# Side-chain preferences of a nanobody modelled against a Corynebacterium META domain-containing protein

The starting design is a 116-residue nanobody that lies across several strands and adjoining loops of its target, a META domain-containing protein from Corynebacterium.

Target sequence: MGAQLPGVPAMTVCRTGFLCCTVAFTTALAGCSAAQPEVINSTWQITNVYTNPETPSGLPDSVAGTATMVFGDSTVAGFTGCAPFQGRVSFTKDGAAVKPSEANHVEFHDMEIHEADCTGKERFFHDALADMLHGGFSMSRDGEDLILTTDGEDVDRPGIRLVD

Starting nanobody: EVQLVESGGGLVQAGGSLRLSCAASGSTFPIIFMGWYRQAPGKQRVVVASIFSNGKKHYSNSVKGRFTISRDNAKNTVYLQMNSLKPEDTAVYYCWLLLSPDSFYWGQGTQVTVSS

Residues are numbered sequentially along each chain, without an antibody numbering scheme. The binder's CDR3 covers the target's V70 to A77, while CDR1 and CDR2 meet around target F79, with CDR2 extending to G65 and T66. The binder's framework reaches target P84 and the loop from H114 to T119.

All structures and changes in binding described here are computed predictions, with no measurement behind them. Each variant is built on, and compared with, the best design so far, called the template.

## CDR3 and CDR2 over the target's strands

The first variant, L98Q, replaces a CDR3 leucine that rests against target A77. The result is a large loss of predicted affinity. No reliable pose emerges, so new contacts cannot be described, but a polar amide is plausibly a poor partner for alanine's methyl group.

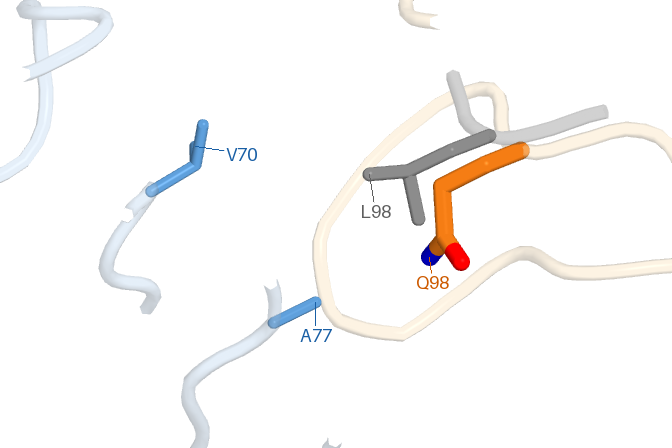
L98Q near target V70 and A77, with the old side chain in gray, the new one in orange and target residues in blue. The close-ups each come from a single predicted structure, whose polar contacts are dashed; some don't hold up in repeat predictions, and the text doesn't count them.

K56I and H58K together alter CDR2. Binder K56 touches target G65, while H58 lies against target F79, G81 and C82 and hydrogen-bonds to the G81 backbone. Predicted affinity after the pair is reduced. I56 contacts target T66, and K58 bonds to the backbone of target S62 and G81. K58 also forms a salt bridge with target E122, but binder K64 loses its own, so the bridge merely changes hands. Neither substitution can be singled out here.

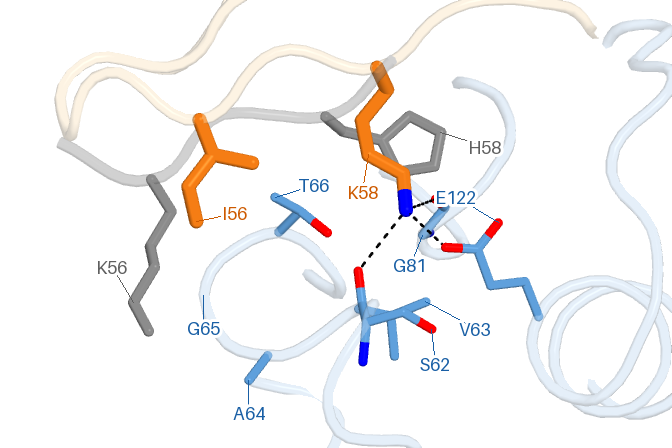
K56I and H58K beside target S62 to T66, G81 and E122.

In the H58K and L98Q variant, which replaces both the histidine on target F79 and the leucine on A77, modelled recognition is far poorer than in the template. Again the pose is unreliable. L98Q alone has the same effect, so this says little about K58.

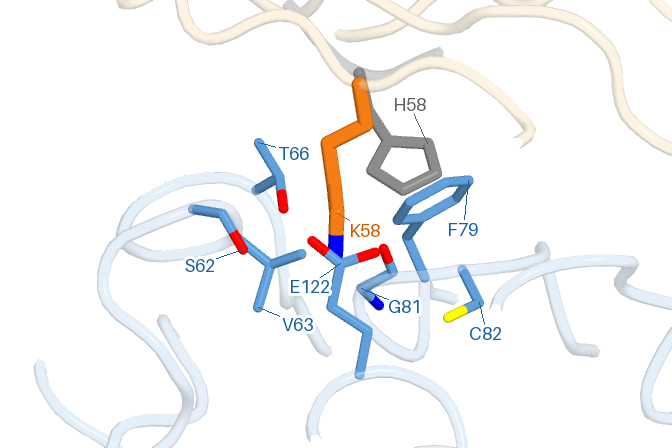
H58K, with the variant laid onto the earlier design's pose, near target F79, G81, C82 and E122.

S50L and D102H change a CDR2 serine touching target F79 and a CDR3 aspartate touching target T75. For the binder carrying both, association is predicted to be favored over the template. L50 keeps the F79 contact, while H102 hydrogen-bonds to T75 and reaches G72. Elsewhere, binder F33 gains target G78 and binder H58 loses G81. Leucine offers the phenyl ring more nonpolar surface, which may help, although the credit cannot be divided. Both substitutions enter the template.

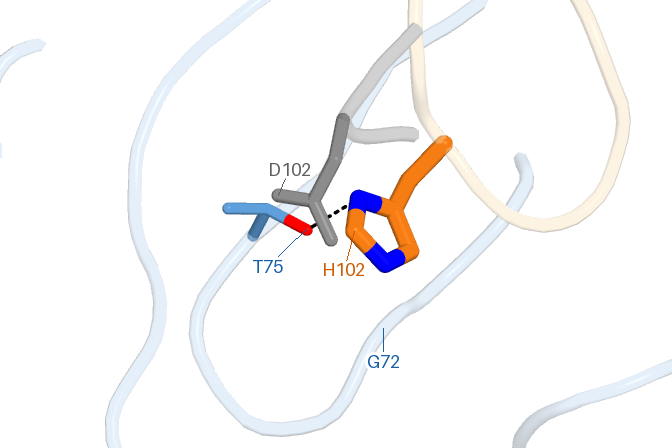
D102H beside target G72 and T75.

## The CDR3 loop around target T75

H102E replaces the histidine that now touches target G72 and bonds to T75. Under this substitution, predicted binding is much better. Glutamate retains the T75 hydrogen bond, for which a carboxylate is a good acceptor. Farther away, binder V47 forms a backbone-to-backbone hydrogen bond with target E115 and contacts A116, and binder L50 reaches target P84. The local contacts hardly explain so large a gain, which may reflect better seating of the whole nanobody. The template now carries L50 and E102.

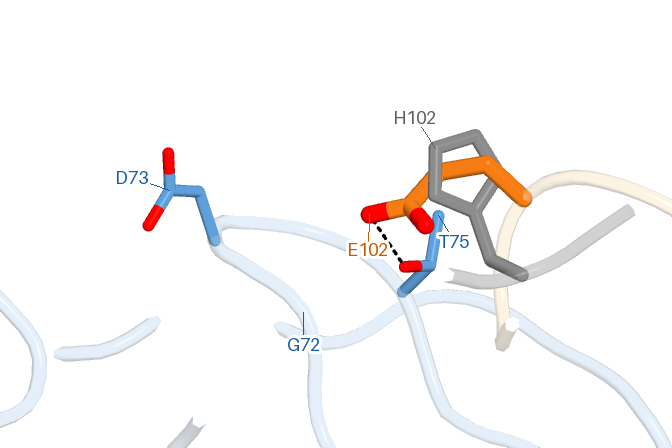
H102E near target G72, D73 and T75, with the old binder laid onto the new pose.

Binder P101 nestles against target V70, F71, G72, T75 and V76. Given P101E, the binder is expected to bind far worse. The pose changes, and the glutamate lies against target D73, a residue of like charge. Repulsion may contribute, along with the loss of a compact ring that touches five residues.

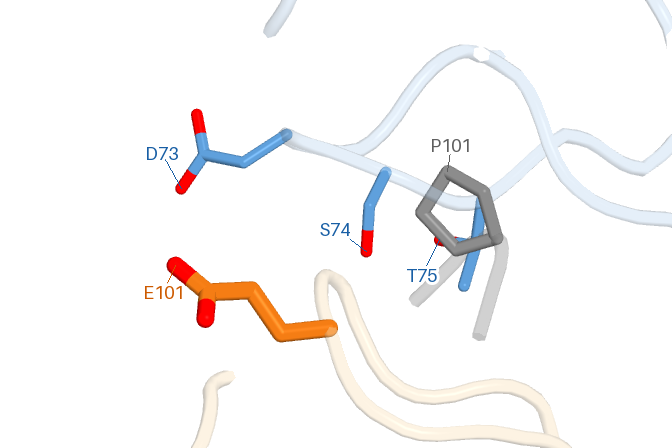
P101E near target D73, S74 and T75, with the old binder laid onto the new pose.

L98F and E102L alter the leucine on target A77 and the glutamate bonded to target T75. The pair brings a large predicted loss of affinity. F98 touches V70 as well as A77, while L102 stays against T75 but cannot hydrogen-bond through its side chain. Binder F33 loses target F79, and binder V47 loses E115 and A116. Either the added bulk or the missing polar group could be unsettling the interface.

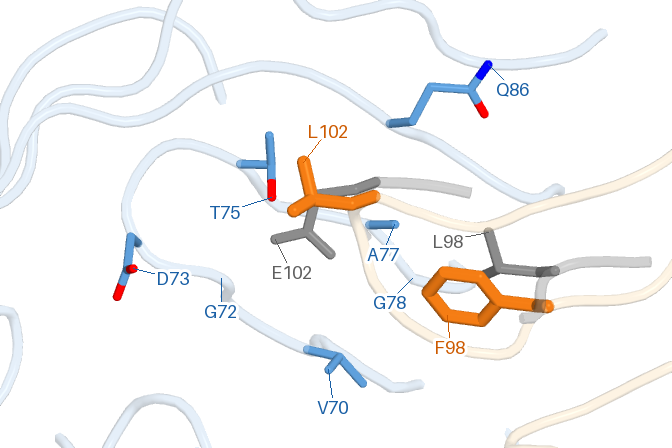
L98F and E102L among target V70, T75, A77 and their neighbours.

## CDR2 near target T66 and CDR3 near target Q86

F52L shrinks the CDR2 side chain that spans target T66 and F79, and is combined with L98Q over target A77. Predicted affinity is reduced. L52 keeps both partners, and Q98 touches A77 while hydrogen-bonding to target Q86. The drop is milder than with L98Q in the starting design, perhaps because this template accommodates glutamine better. The share due to each substitution is unresolved.

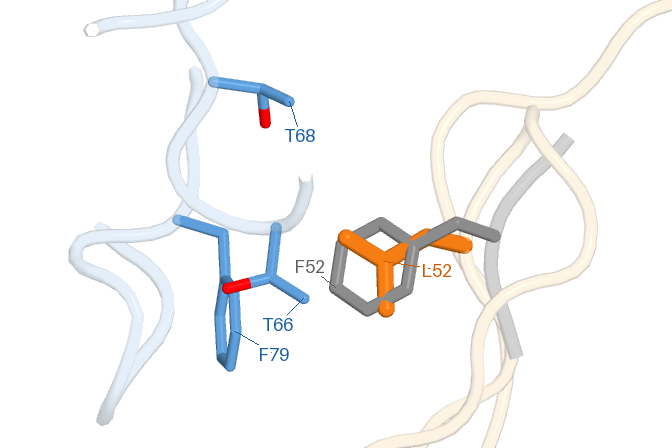
F52L beside target T66, T68 and F79.

In the F104S variant, serine replaces a CDR3 phenylalanine resting on target Q86. Modelled recognition is about equal to the template's. Serine hydrogen-bonds to the glutamine, so a polar contact appears able to stand in for the ring. The template keeps F104.

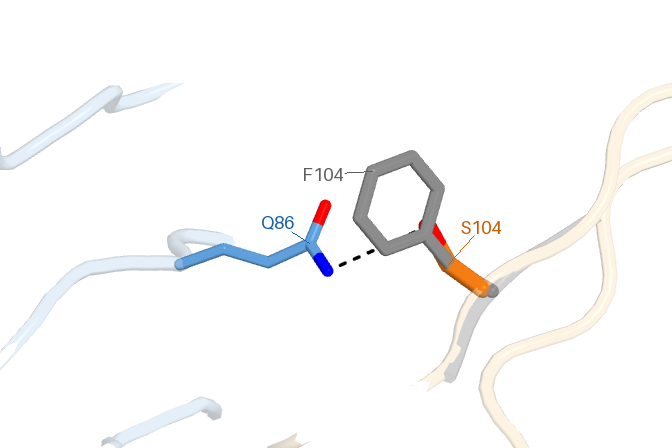
F104S beside target Q86.

K56I, now alone, replaces the lysine touching target G65. Association is predicted to be disfavored relative to the template. Isoleucine contacts G65 and T66, but binder N54 loses its hydrogen bond to the G65 backbone. A branched, nonpolar side chain may fit poorly along this loop, and could account for the earlier loss with K56I and H58K.

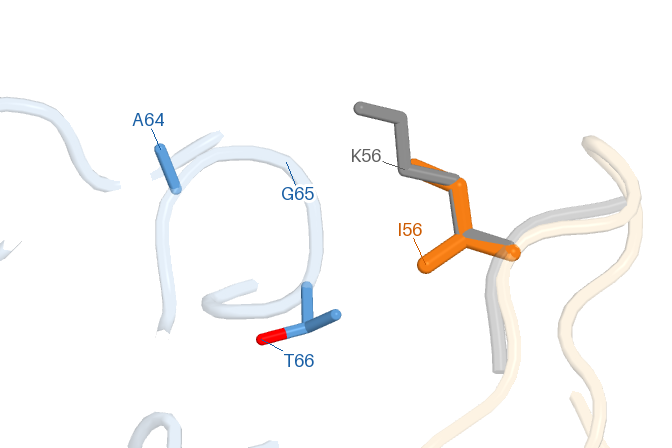
K56I beside target A64, G65 and T66.

F52Q and P101M replace the ring spanning target T66 and F79 and the proline seated between target V70 and V76. Under the pair, predicted binding is far worse. Q52 only grazes target G65, T66 and T68, and M101 leaves the proline's site, merely brushing target N41. Binder I32 loses target V70, F33 loses P84, and V47 loses its bond to E115. Flexible chains seem unable to hold what the rings held, though their separate effects are unknown.

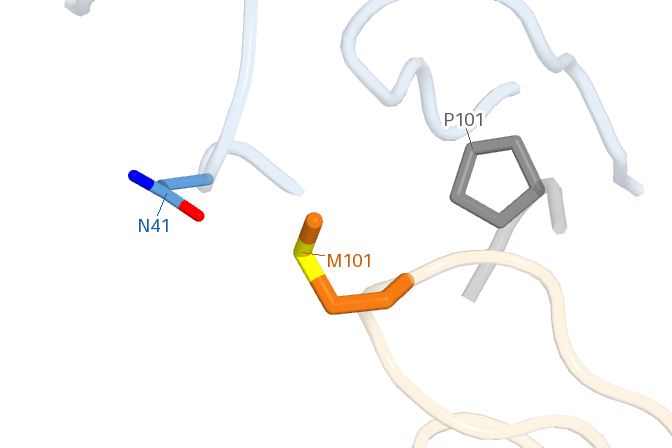
P101M near target N41, with the old binder laid onto the new pose.

F52I changes only the phenylalanine on target T66 and F79. With it, the binder is expected to bind much worse. Isoleucine touches the same two residues, yet binder F33 loses target P84 and binder V47 loses E115 and A116. Nonpolar character is apparently insufficient, and the flat ring may help to position the rest of the interface.

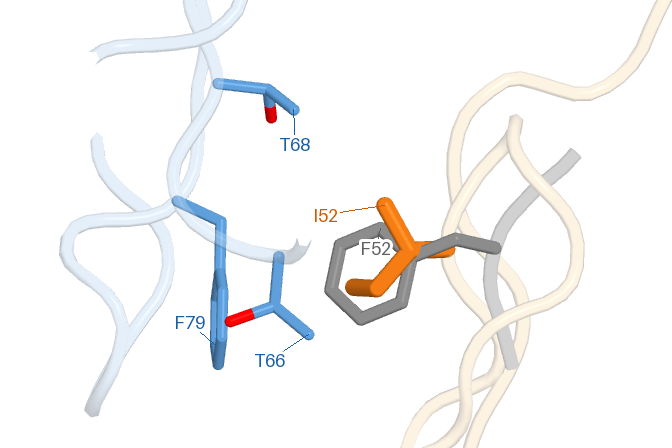
F52I beside target T66, T68 and F79.

K56R and E102D make conservative changes to the lysine on target G65 and the glutamate bonded to target T75. Predicted affinity is roughly at parity. R56 touches G65 and T66 and bonds to the backbone of target A64, while D102 preserves the T75 hydrogen bond. Unless opposing effects cancel, both positions tolerate a different side chain of the same charge. The template is unchanged.

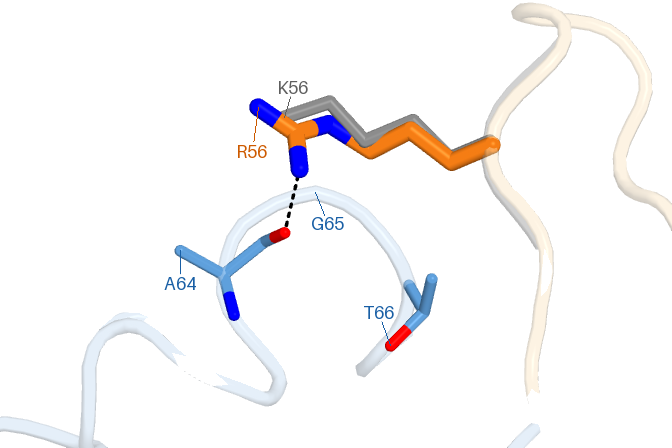
K56R beside target A64, G65 and T66.

## The ring-bearing positions of the three CDRs

F33L and F52Y alter the CDR1 phenylalanine lying on target G78, F79 and P84 and the CDR2 phenylalanine on T66 and F79. Predicted affinity is sharply reduced. No dependable pose is found, so contacts offer no explanation, although changing two rings around F79 could disrupt their shared packing.

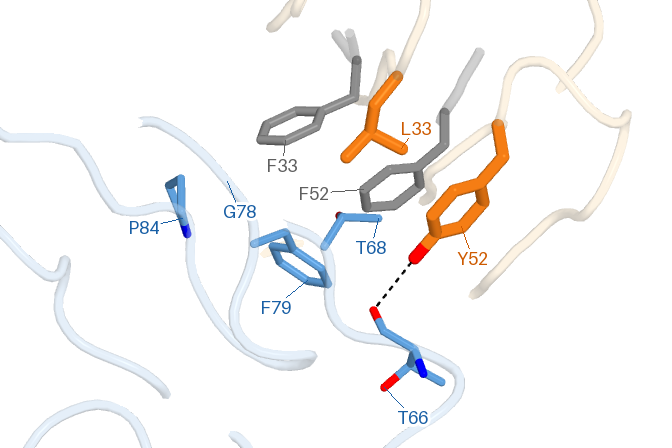
F33L and F52Y among target T66, T68, G78, F79 and P84.

In the F104Y variant, the ring on target Q86 acquires a hydroxyl. Modelled recognition essentially matches the template's. Tyrosine keeps the contact, and binder W96 now touches Q86 too. Together with the serine result, this suggests a permissive position, and F104 stays.

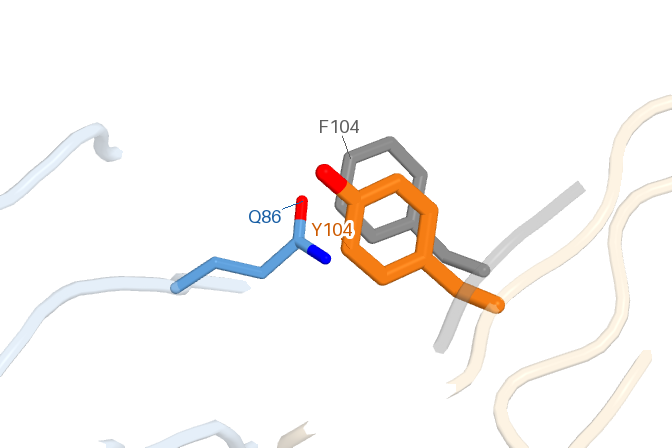
F104Y beside target Q86.

P101G removes the side chain that contacts target V70, F71, G72, T75 and V76. The predicted association is strongly disfavored relative to the template. Glycine makes only slight contact with G72 and T75, while binder F33 loses target G78 and F79 and binder V46 loses E115. Since an uncharged replacement also fares badly, proline's shape and backbone rigidity probably matter in themselves.

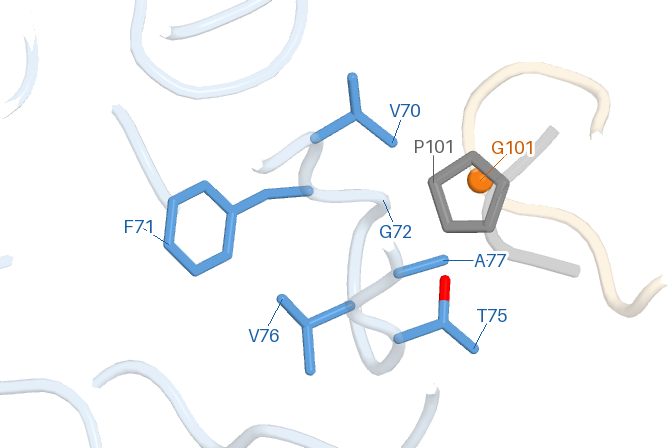
P101G beside target V70, F71, G72, T75, V76 and A77.

F52Y alone adds a hydroxyl to the ring between target T66 and F79. Under this substitution, predicted binding is far worse. Tyrosine hydrogen-bonds to target T68 and the T66 backbone but no longer contacts F79. Binder F33 loses target P84, Y37 loses H114, and V47 loses its bond to E115. The new bonds seem to draw the ring away from a more valuable position. This result also means that F33L need not be responsible for the paired variant's loss.

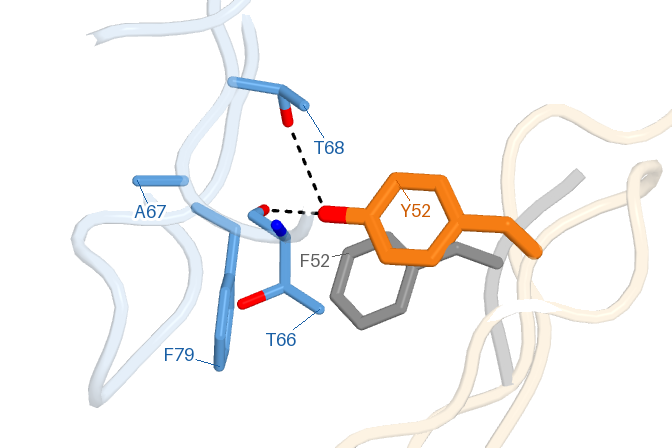
F52Y beside target T66, A67, T68 and F79.

## What the target asks of a binder

The best design overall differs from the start by S50L and D102E. It has a confidently modelled interface and is predicted to bind far better.

Final nanobody: EVQLVESGGGLVQAGGSLRLSCAASGSTFPIIFMGWYRQAPGKQRVVVALIFSNGKKHYSNSVKGRFTISRDNAKNTVYLQMNSLKPEDTAVYYCWLLLSPESFYWGQGTQVTVSS

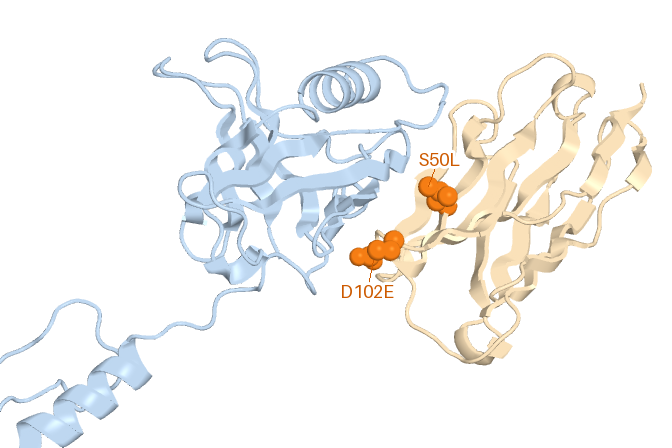
The whole final complex, with the target pale blue, the binder pale orange and the side chains that differ from the start as orange spheres.

The predictions favor nonpolar packing around target F79 and P84, supplied by binder F33, L50 and F52, although the contributions of F33 and L50 are never isolated. At binder position 52 they favor phenylalanine specifically, since both isoleucine and tyrosine bring large losses. They are similarly strict about P101 against the target's V70 to V76 stretch, and favor leucine at binder position 98 over target A77.

Among the polar contacts, the predictions favor a carboxylate at binder position 102 that can hydrogen-bond to target T75, with no clear advantage of glutamate over aspartate. Position 56 suits a long, basic side chain beside target G65, while position 104 accepts phenylalanine, tyrosine or serine against Q86. The backbone bond from binder V47 to target E115 appears with the largest gain and vanishes in several large losses, so it may mark a well-seated binder.

The changes to avoid, on these predictions, are replacing P101 or F52, putting glutamine at position 98 or isoleucine at 56, and trading established packing for extra hydrogen bonds.